# Editing a nanobody against a DUF4440 domain-containing protein

The starting design is a 118-residue nanobody modelled against a DUF4440 domain-containing protein from Actinomycetes.

Target sequence: MPESSDLDLVLALERELQAPACRSDAARLEELLAPEFTEFGASGQVWSRTEIIAELAGEDEGVIEVHDLEARGVGDDVVLVLWRSRMADRQALRSSLWHREPSGWRLVHHQGTPTG

Starting nanobody: QVQLVETGGGLVQAGGSLRLSCATSGFIFSIIDMGWYRQAPGKERELVASITSGGSTDYADSVKGRFTISRDNAKNTISLEMNSLKPDDTAVYYCNILYMDSLYGRNWGQGTQVTVSS

The two are predicted to dock like this:
Amino acid sequence: MPESSDLDLVLALERELQAPACRSDAARLEELLAPEFTEFGASGQVWSRTEIIAELAGEDEGVIEVHDLEARGVGDDVVLVLWRSRMADRQALRSSLWHREPSGWRLVHHQGTPTG
Amino acid sequence: QVQLVETGGGLVQAGGSLRLSCATSGFIFSIIDMGWYRQAPGKERELVASITSGGSTDYADSVKGRFTISRDNAKNTISLEMNSLKPDDTAVYYCNILYMDSLYGRNWGQGTQVTVSS
């Protein structure tokens, strides 16, 4: 099972992904996203790794508020991150599945569920 | 690639009307909730009207009764009918999806300027 320091590291990576500096840095996104990454967006769209990196390469990212962020070890090399996002008057529940690879922790899947 | 193109802005006298249009592409429009936002100089961008995929609408108090949002799923467009315009409505108007997918950011279009003279 992941150690406490692994959980802290993965939480920091999840926060980094929400920061404008990371979201505009394609090279950094390539380091953090697994090749097979997919997102089931809160909007109901399905996004591939290639689509996400291409769309985030631009500028003018909005500020995403991160609330109730927590991590759970769910396998020896697997961490589940849970949080709530808020942007303007919309909220979503978020889940992220991180996998430990030789190069470091990588995000394999993200899902958003709108709550209103 | 997600694209949002706003049109229909202009200069109008107070009390006048305008109709804005937003052409969209690069996502599945029929299932998504959309909104109109505006940004006045020196202020943060604010949501003024929203419409769900099912057609339910909501409005900021400052525009309620004066603005009407609508959508056309066949054309992948939303519109904003603005009546009884006031100088305080002067802003750049933008359309966008209501949700920010975690790794997909909301890219904003150029917007369309609305200027209401007194």

Residues are numbered sequentially along each chain. The nanobody sits mainly on its CDR3 loop, which touches nonpolar target residues such as L17, F37 and W47 and polar ones such as E39, S43 and E55. CDR1 meets target S43 and Q45, while the nanobody's N-terminus reaches target E55.

All structures and binding effects here are computed, not measured. Each mutant is compared with the parent sequence, meaning the best design up to that point.

## Mutant 1: I28→L

With I28→L, binding is expected to decrease relative to the parent sequence. In CDR1, I28 hydrogen-bonds to target Q45 through its backbone. Leucine could do the same, yet the mutant cannot be placed reliably, so the contacts leave the loss unexplained.

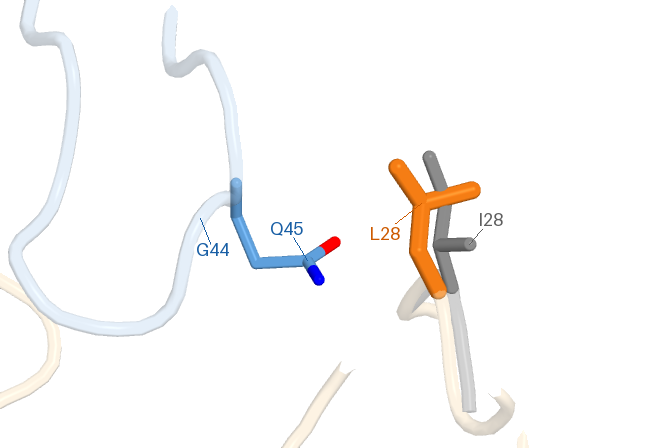
I28→L, laid onto the parent's pose near target G44 and Q45, with the old side chain gray, the new one orange and target residues blue. Each close-up shows one of several predicted models, with close polar atoms joined by dashes; only those that persist from model to model count as bonds in the text.

## Mutant 2: I32→L

I32→L makes the nanobody a poorer predicted binder. I32, also in CDR1, rests against target S43, whereas the mutant's pose is uncertain. Both side chains are nonpolar and equal in size, so their branching may matter.

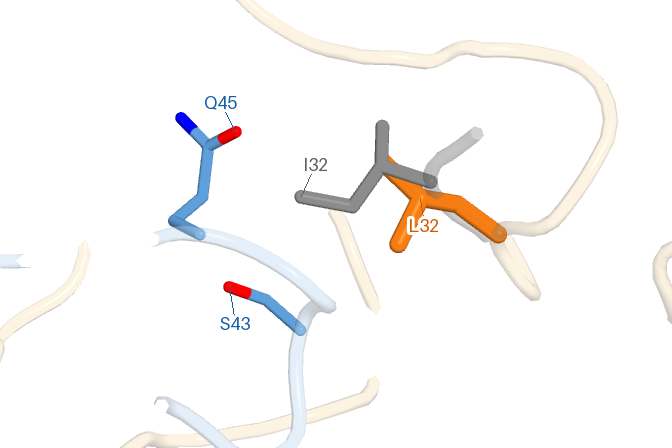
I32→L beside target S43 and Q45.

## Mutant 3: Y104→E

Y104→E is likely detrimental to binding. This CDR3 tyrosine lies against target W47 and E55, and no dependable pose emerges without it. Glutamate plausibly gives up aromatic packing while bringing a negative charge toward an acidic neighbor.

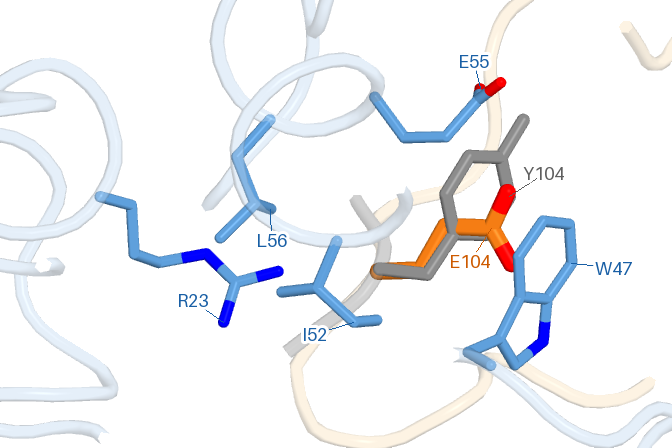
Y104→E among target R23, W47, I52, E55 and L56.

## Mutant 4: G105→Q

G105→Q loosens the modelled hold on the target. G105 in CDR3 only grazes target R23, L56 and E61, and the glutamine's contacts are unresolved. A long, flexible side chain may fit this part of the loop poorly.

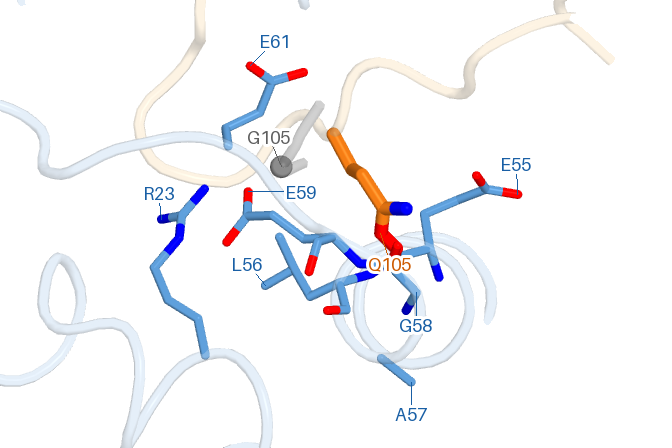
G105→Q near target R23, E55, L56, E59 and E61.

## Mutant 5: D101→F and N107→G

With D101→F and N107→G together, binding is expected to fall. In CDR3, D101 hydrogen-bonds to the backbone of target A42 and S43 and the side chains of target S43 and W47, while the nanobody's N107 bonds to target E55. Neither replacement has a polar side chain to keep these bonds, and the pose becomes uncertain. The effects of the two edits cannot be separated.

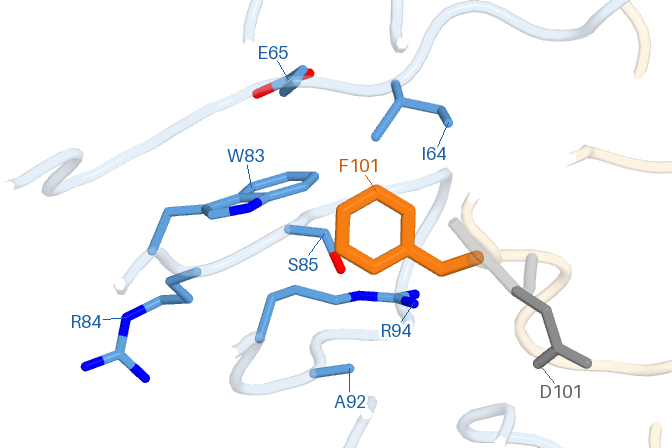
D101→F, laid onto the parent's pose, with target I64, W83, S85 and R94.

## Mutant 6: L103→H

L103→H yields a weaker binder in the prediction. L103 in CDR3 nestles against target L17, F37 and I52, and its backbone bonds to target E39. The mutant has no trustworthy placement, perhaps because a polar imidazole ring is a poor match for this hydrophobic patch.

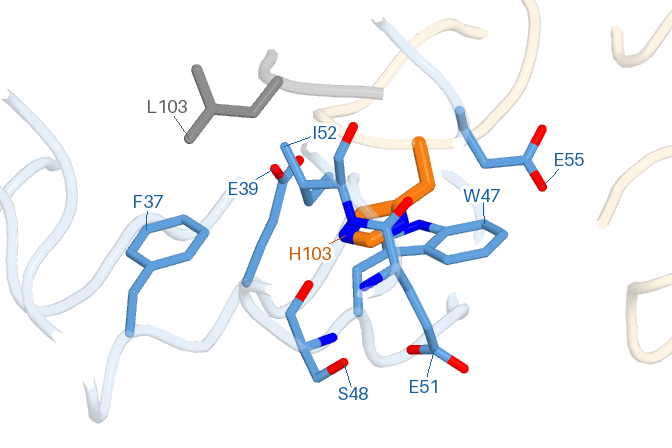
L103→H, laid onto the parent's pose, with target F37, E39, W47 and I52.

## Mutant 7: D101→R

D101→R is likely to harm binding. D101 lies near the like-charged target E39, so a positive residue might seem attractive, but no reliable pose results. Arginine is much longer and donates hydrogen bonds, so it probably cannot stand in for an acceptor.

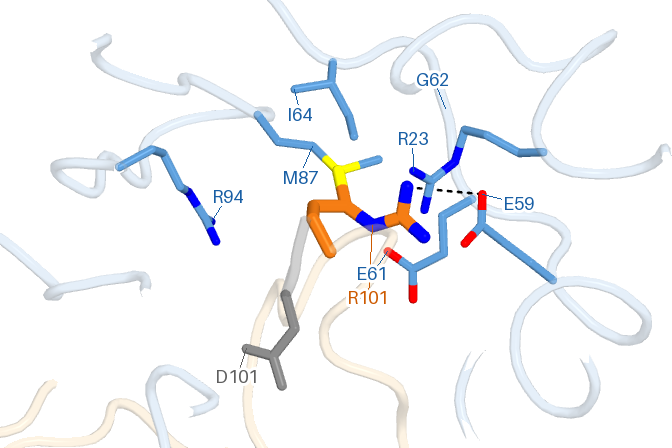
D101→R with target R23, E59, E61, M87 and R94.

## Mutant 8: D101→E

The computed hold of D101→E is looser than that of the parent sequence, and its pose is unclear. Glutamate keeps the charge but adds a methylene, which may push the carboxylate out of register with target A42, S43 and W47.

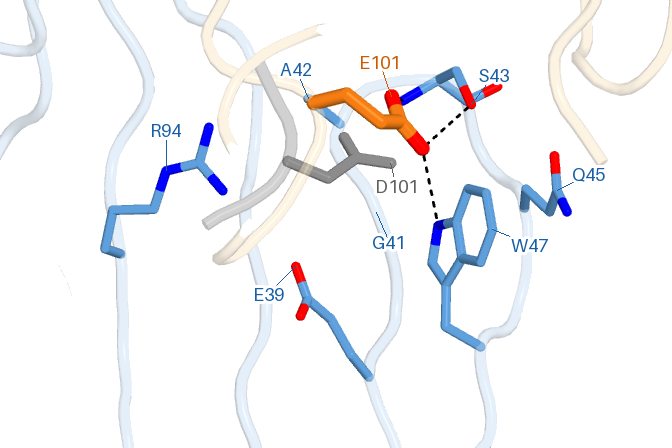
D101→E beside target E39, A42, S43 and W47.

## Mutant 9: D101→A

Binding is expected to decrease with D101→A. Alanine removes the like charge near target E39, but also the side-chain hydrogen bonds, and the mutant cannot be positioned with confidence. Those bonds appear to outweigh any repulsion.

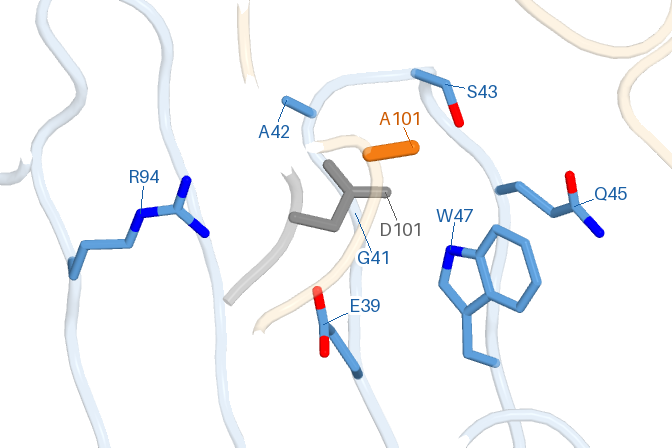
D101→A beside target E39, G41, S43 and W47.

## Mutant 10: I28→K and G105→P

I28→K and G105→P make the nanobody a far better predicted binder, and both enter the parent sequence. K28 keeps the backbone bond to target Q45. P105 presses against target E55 and L56, where glycine made little contact, although the nanobody's N107 loses a hydrogen bond to target E55. Proline's compact ring may add packing while stiffening the loop, but neither edit is tested alone, so the credit belongs to the pair.

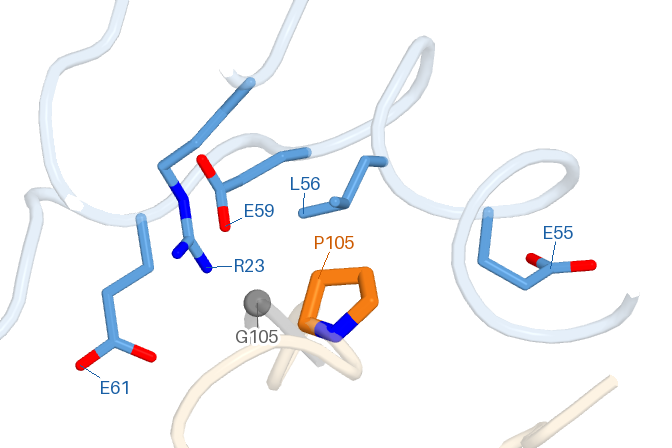
G105→P near target R23, E55, L56, E59 and E61.

## Mutant 11: Y99→K

Y99→K is likely to be highly detrimental to binding. Y99 in CDR3 lies across target A42, R90, P114 and G116, and the mutant lacks a credible pose. Lysine offers no broad ring for this surface and may be repelled by the target's arginine.

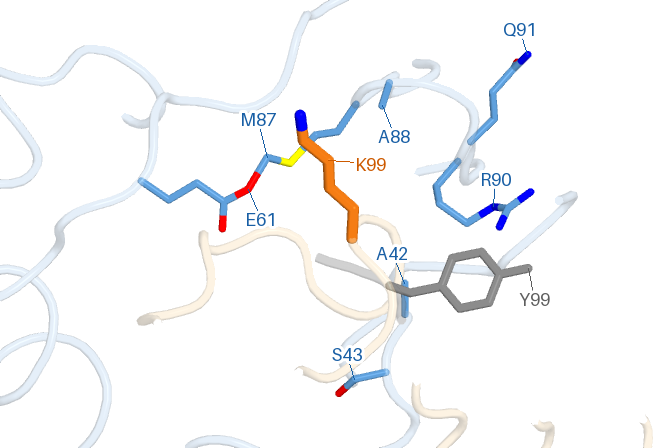
Y99→K, laid onto the parent's pose, with target A42, S43, M87 and R90.

## Mutant 12: D101→L

D101→L leaves the modelled hold far looser, with the placement in doubt. Leucine roughly resembles aspartate in shape but cannot make its hydrogen bonds to target A42, S43 and W47. Filling the space seems insufficient.

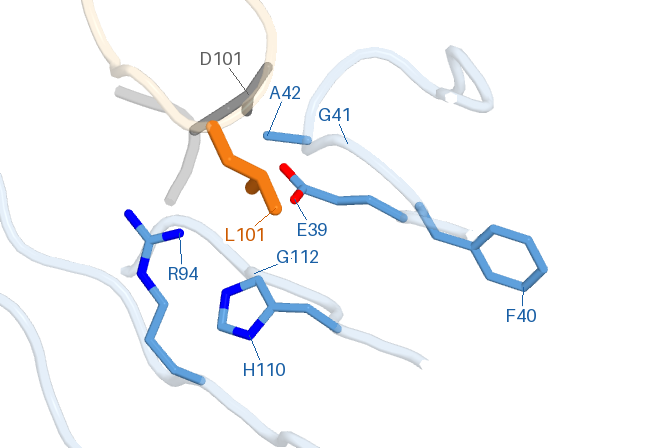
D101→L with target E39, G41, A42, R94 and H110.

## Mutant 13: F29→S

With F29→S, binding is expected to increase, and the edit is carried forward. F29 in CDR1 has no persistent target contact, whereas S29 bonds to target Q45 through its backbone. Its neighbor K28 gains a salt bridge to target E51, a bond to the backbone of target V46 and packing against target W47, while the nanobody's L98 loses its packing against target R90. The smaller residue may help indirectly, by letting CDR1 settle closer.

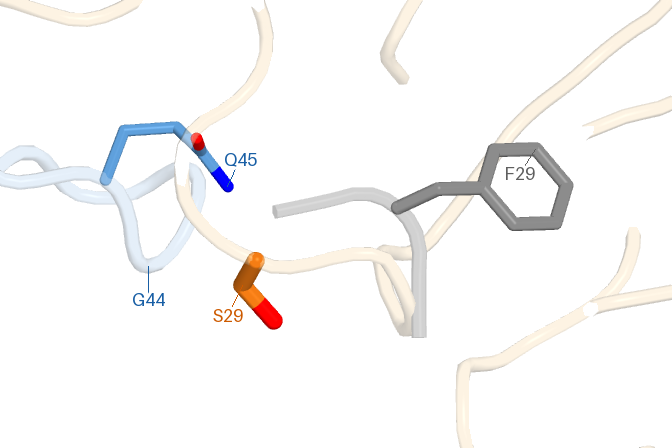
F29→S near target G44 and Q45, with the parent laid onto the mutant's pose.

## Mutant 14: M100→K

M100→K gives a better predicted binder and joins the parent sequence. This CDR3 position keeps its contact with target M87 and its backbone bond to target R94, and trades packing against target E61 for a salt bridge with target E59. Elsewhere, the nanobody's S102 gains a backbone bond to target Q18, and its R106 meets target E61. Pairing with the target's acidic loop plausibly outweighs the nearby positive charge of target R23.

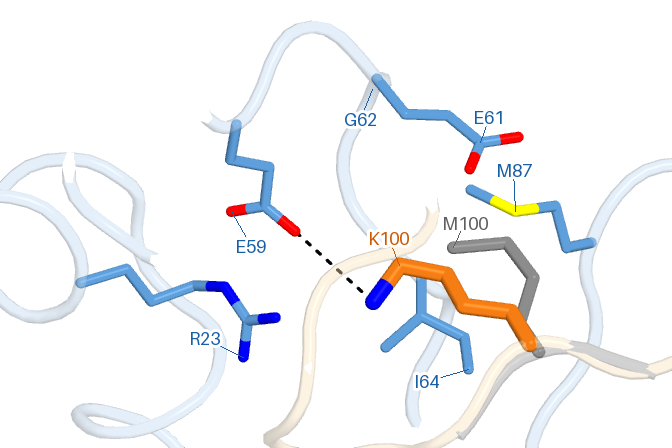
M100→K among target R23, E59, E61 and M87.

## Mutant 15: Y99→F

Y99→F is likely neutral for binding, so tyrosine stays. Phenylalanine preserves the packing against target A42, R90, P114 and G116 but drops a hydrogen bond to the backbone of target G116. Taken with the lysine result, this suggests that the ring matters more than the hydroxyl.

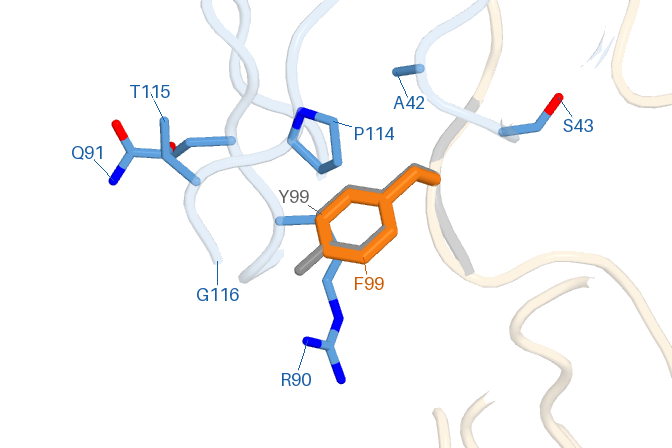
Y99→F beside target A42, R90, P114 and G116.

## Mutant 16: K28→H and D101→W

With K28→H and D101→W, the computed hold is far looser, and no pose can be trusted. Histidine is unlikely to keep the salt bridge to target E51, and bulky tryptophan cannot reproduce aspartate's bonds around target S43. Either edit, or both, could be responsible.

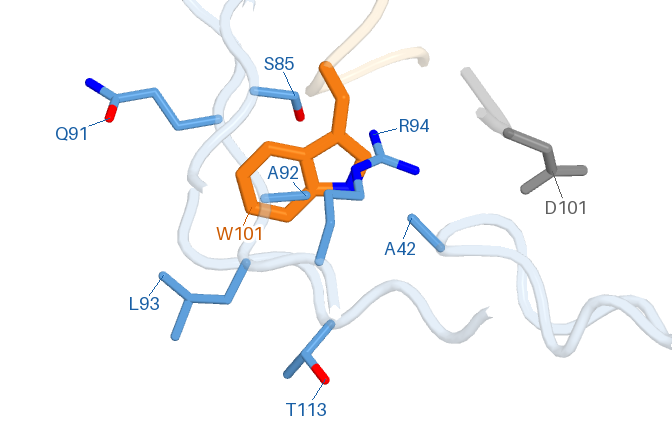
D101→W, laid onto the parent's pose, with target A42, Q91, R94 and T113.

## Mutant 17: G54→D

Binding is expected to stay about level with G54→D, and the edit is not kept. Neither residue at this CDR2 position makes lasting contact with the target, which probably explains why the added charge has little effect.

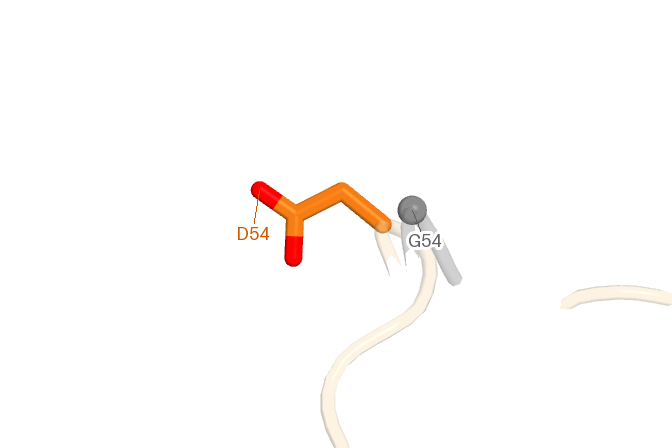
G54→D, with no target residue close enough to be drawn.

## Mutant 18: I32→V and L98→F

I32→V and L98→F make the nanobody a poorer predicted binder. Glancing contacts become closer ones, with V32 against target Q45 and F98, in CDR3, against target R90. The nanobody's S102 also gains contact with target W83, and its W108 bonds to target D60 and E61. However, its K28 loses the bond to target V46, the packing against target W47 and the salt bridge to target E51. Those losses may outweigh the gains, though neither edit can be singled out.

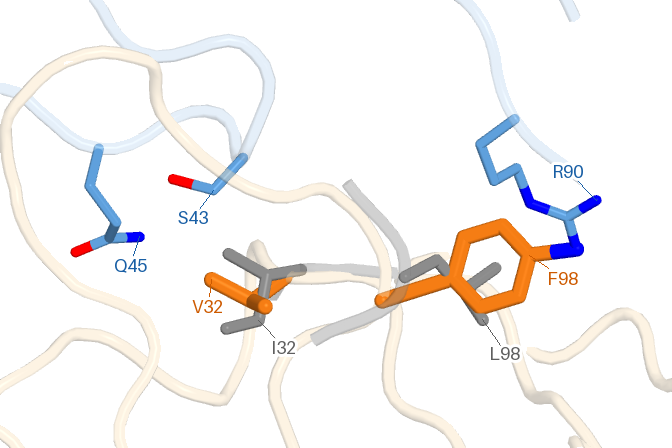
I32→V and L98→F with target S43, Q45 and R90.

## The final design

The best design carries I28→K, F29→S, M100→K and G105→P. It is predicted to bind far better than the start, and its interface is modelled with confidence.

Final nanobody: QVQLVETGGGLVQAGGSLRLSCATSGFKSSIIDMGWYRQAPGKERELVASITSGGSTDYADSVKGRFTISRDNAKNTISLEMNSLKPDDTAVYYCNILYKDSLYPRNWGQGTQVTVSS

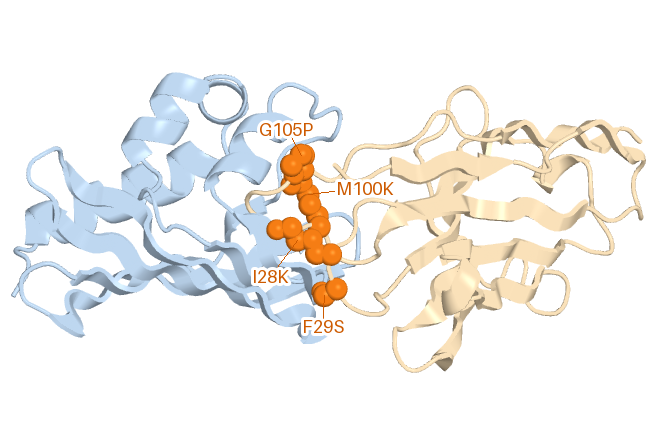
The whole final complex, with the target pale blue, the nanobody pale orange and the side chains that differ from the start as orange spheres.

## What this target wants from a binder

The predictions favor an interface carried by CDR3. They favor an aromatic ring at 99 against target R90 and P114, lysine at 100 to pair with target E59, and aspartate at 101 to bond with target A42, S43 and W47. Further along, the preferred residues are leucine at 103 for the target's hydrophobic patch and tyrosine at 104 against target W47, with the backbone of nanobody residues 102 to 104 bonding to target E39. Proline at 105 adds packing, though its benefit is seen only together with lysine at 28.

In CDR1, the predictions favor that lysine with a small serine at 29, a combination that reaches target Q45 and E51, and they support keeping isoleucine at 32.

They argue against replacing the nanobody's D101, even with glutamate, and against exchanging the rings at 99 or 104 for charged side chains. Leucine at 28, histidine at 103 and glutamine at 105 are also disfavored, as are extra contacts that come at the expense of those made by the nanobody's K28.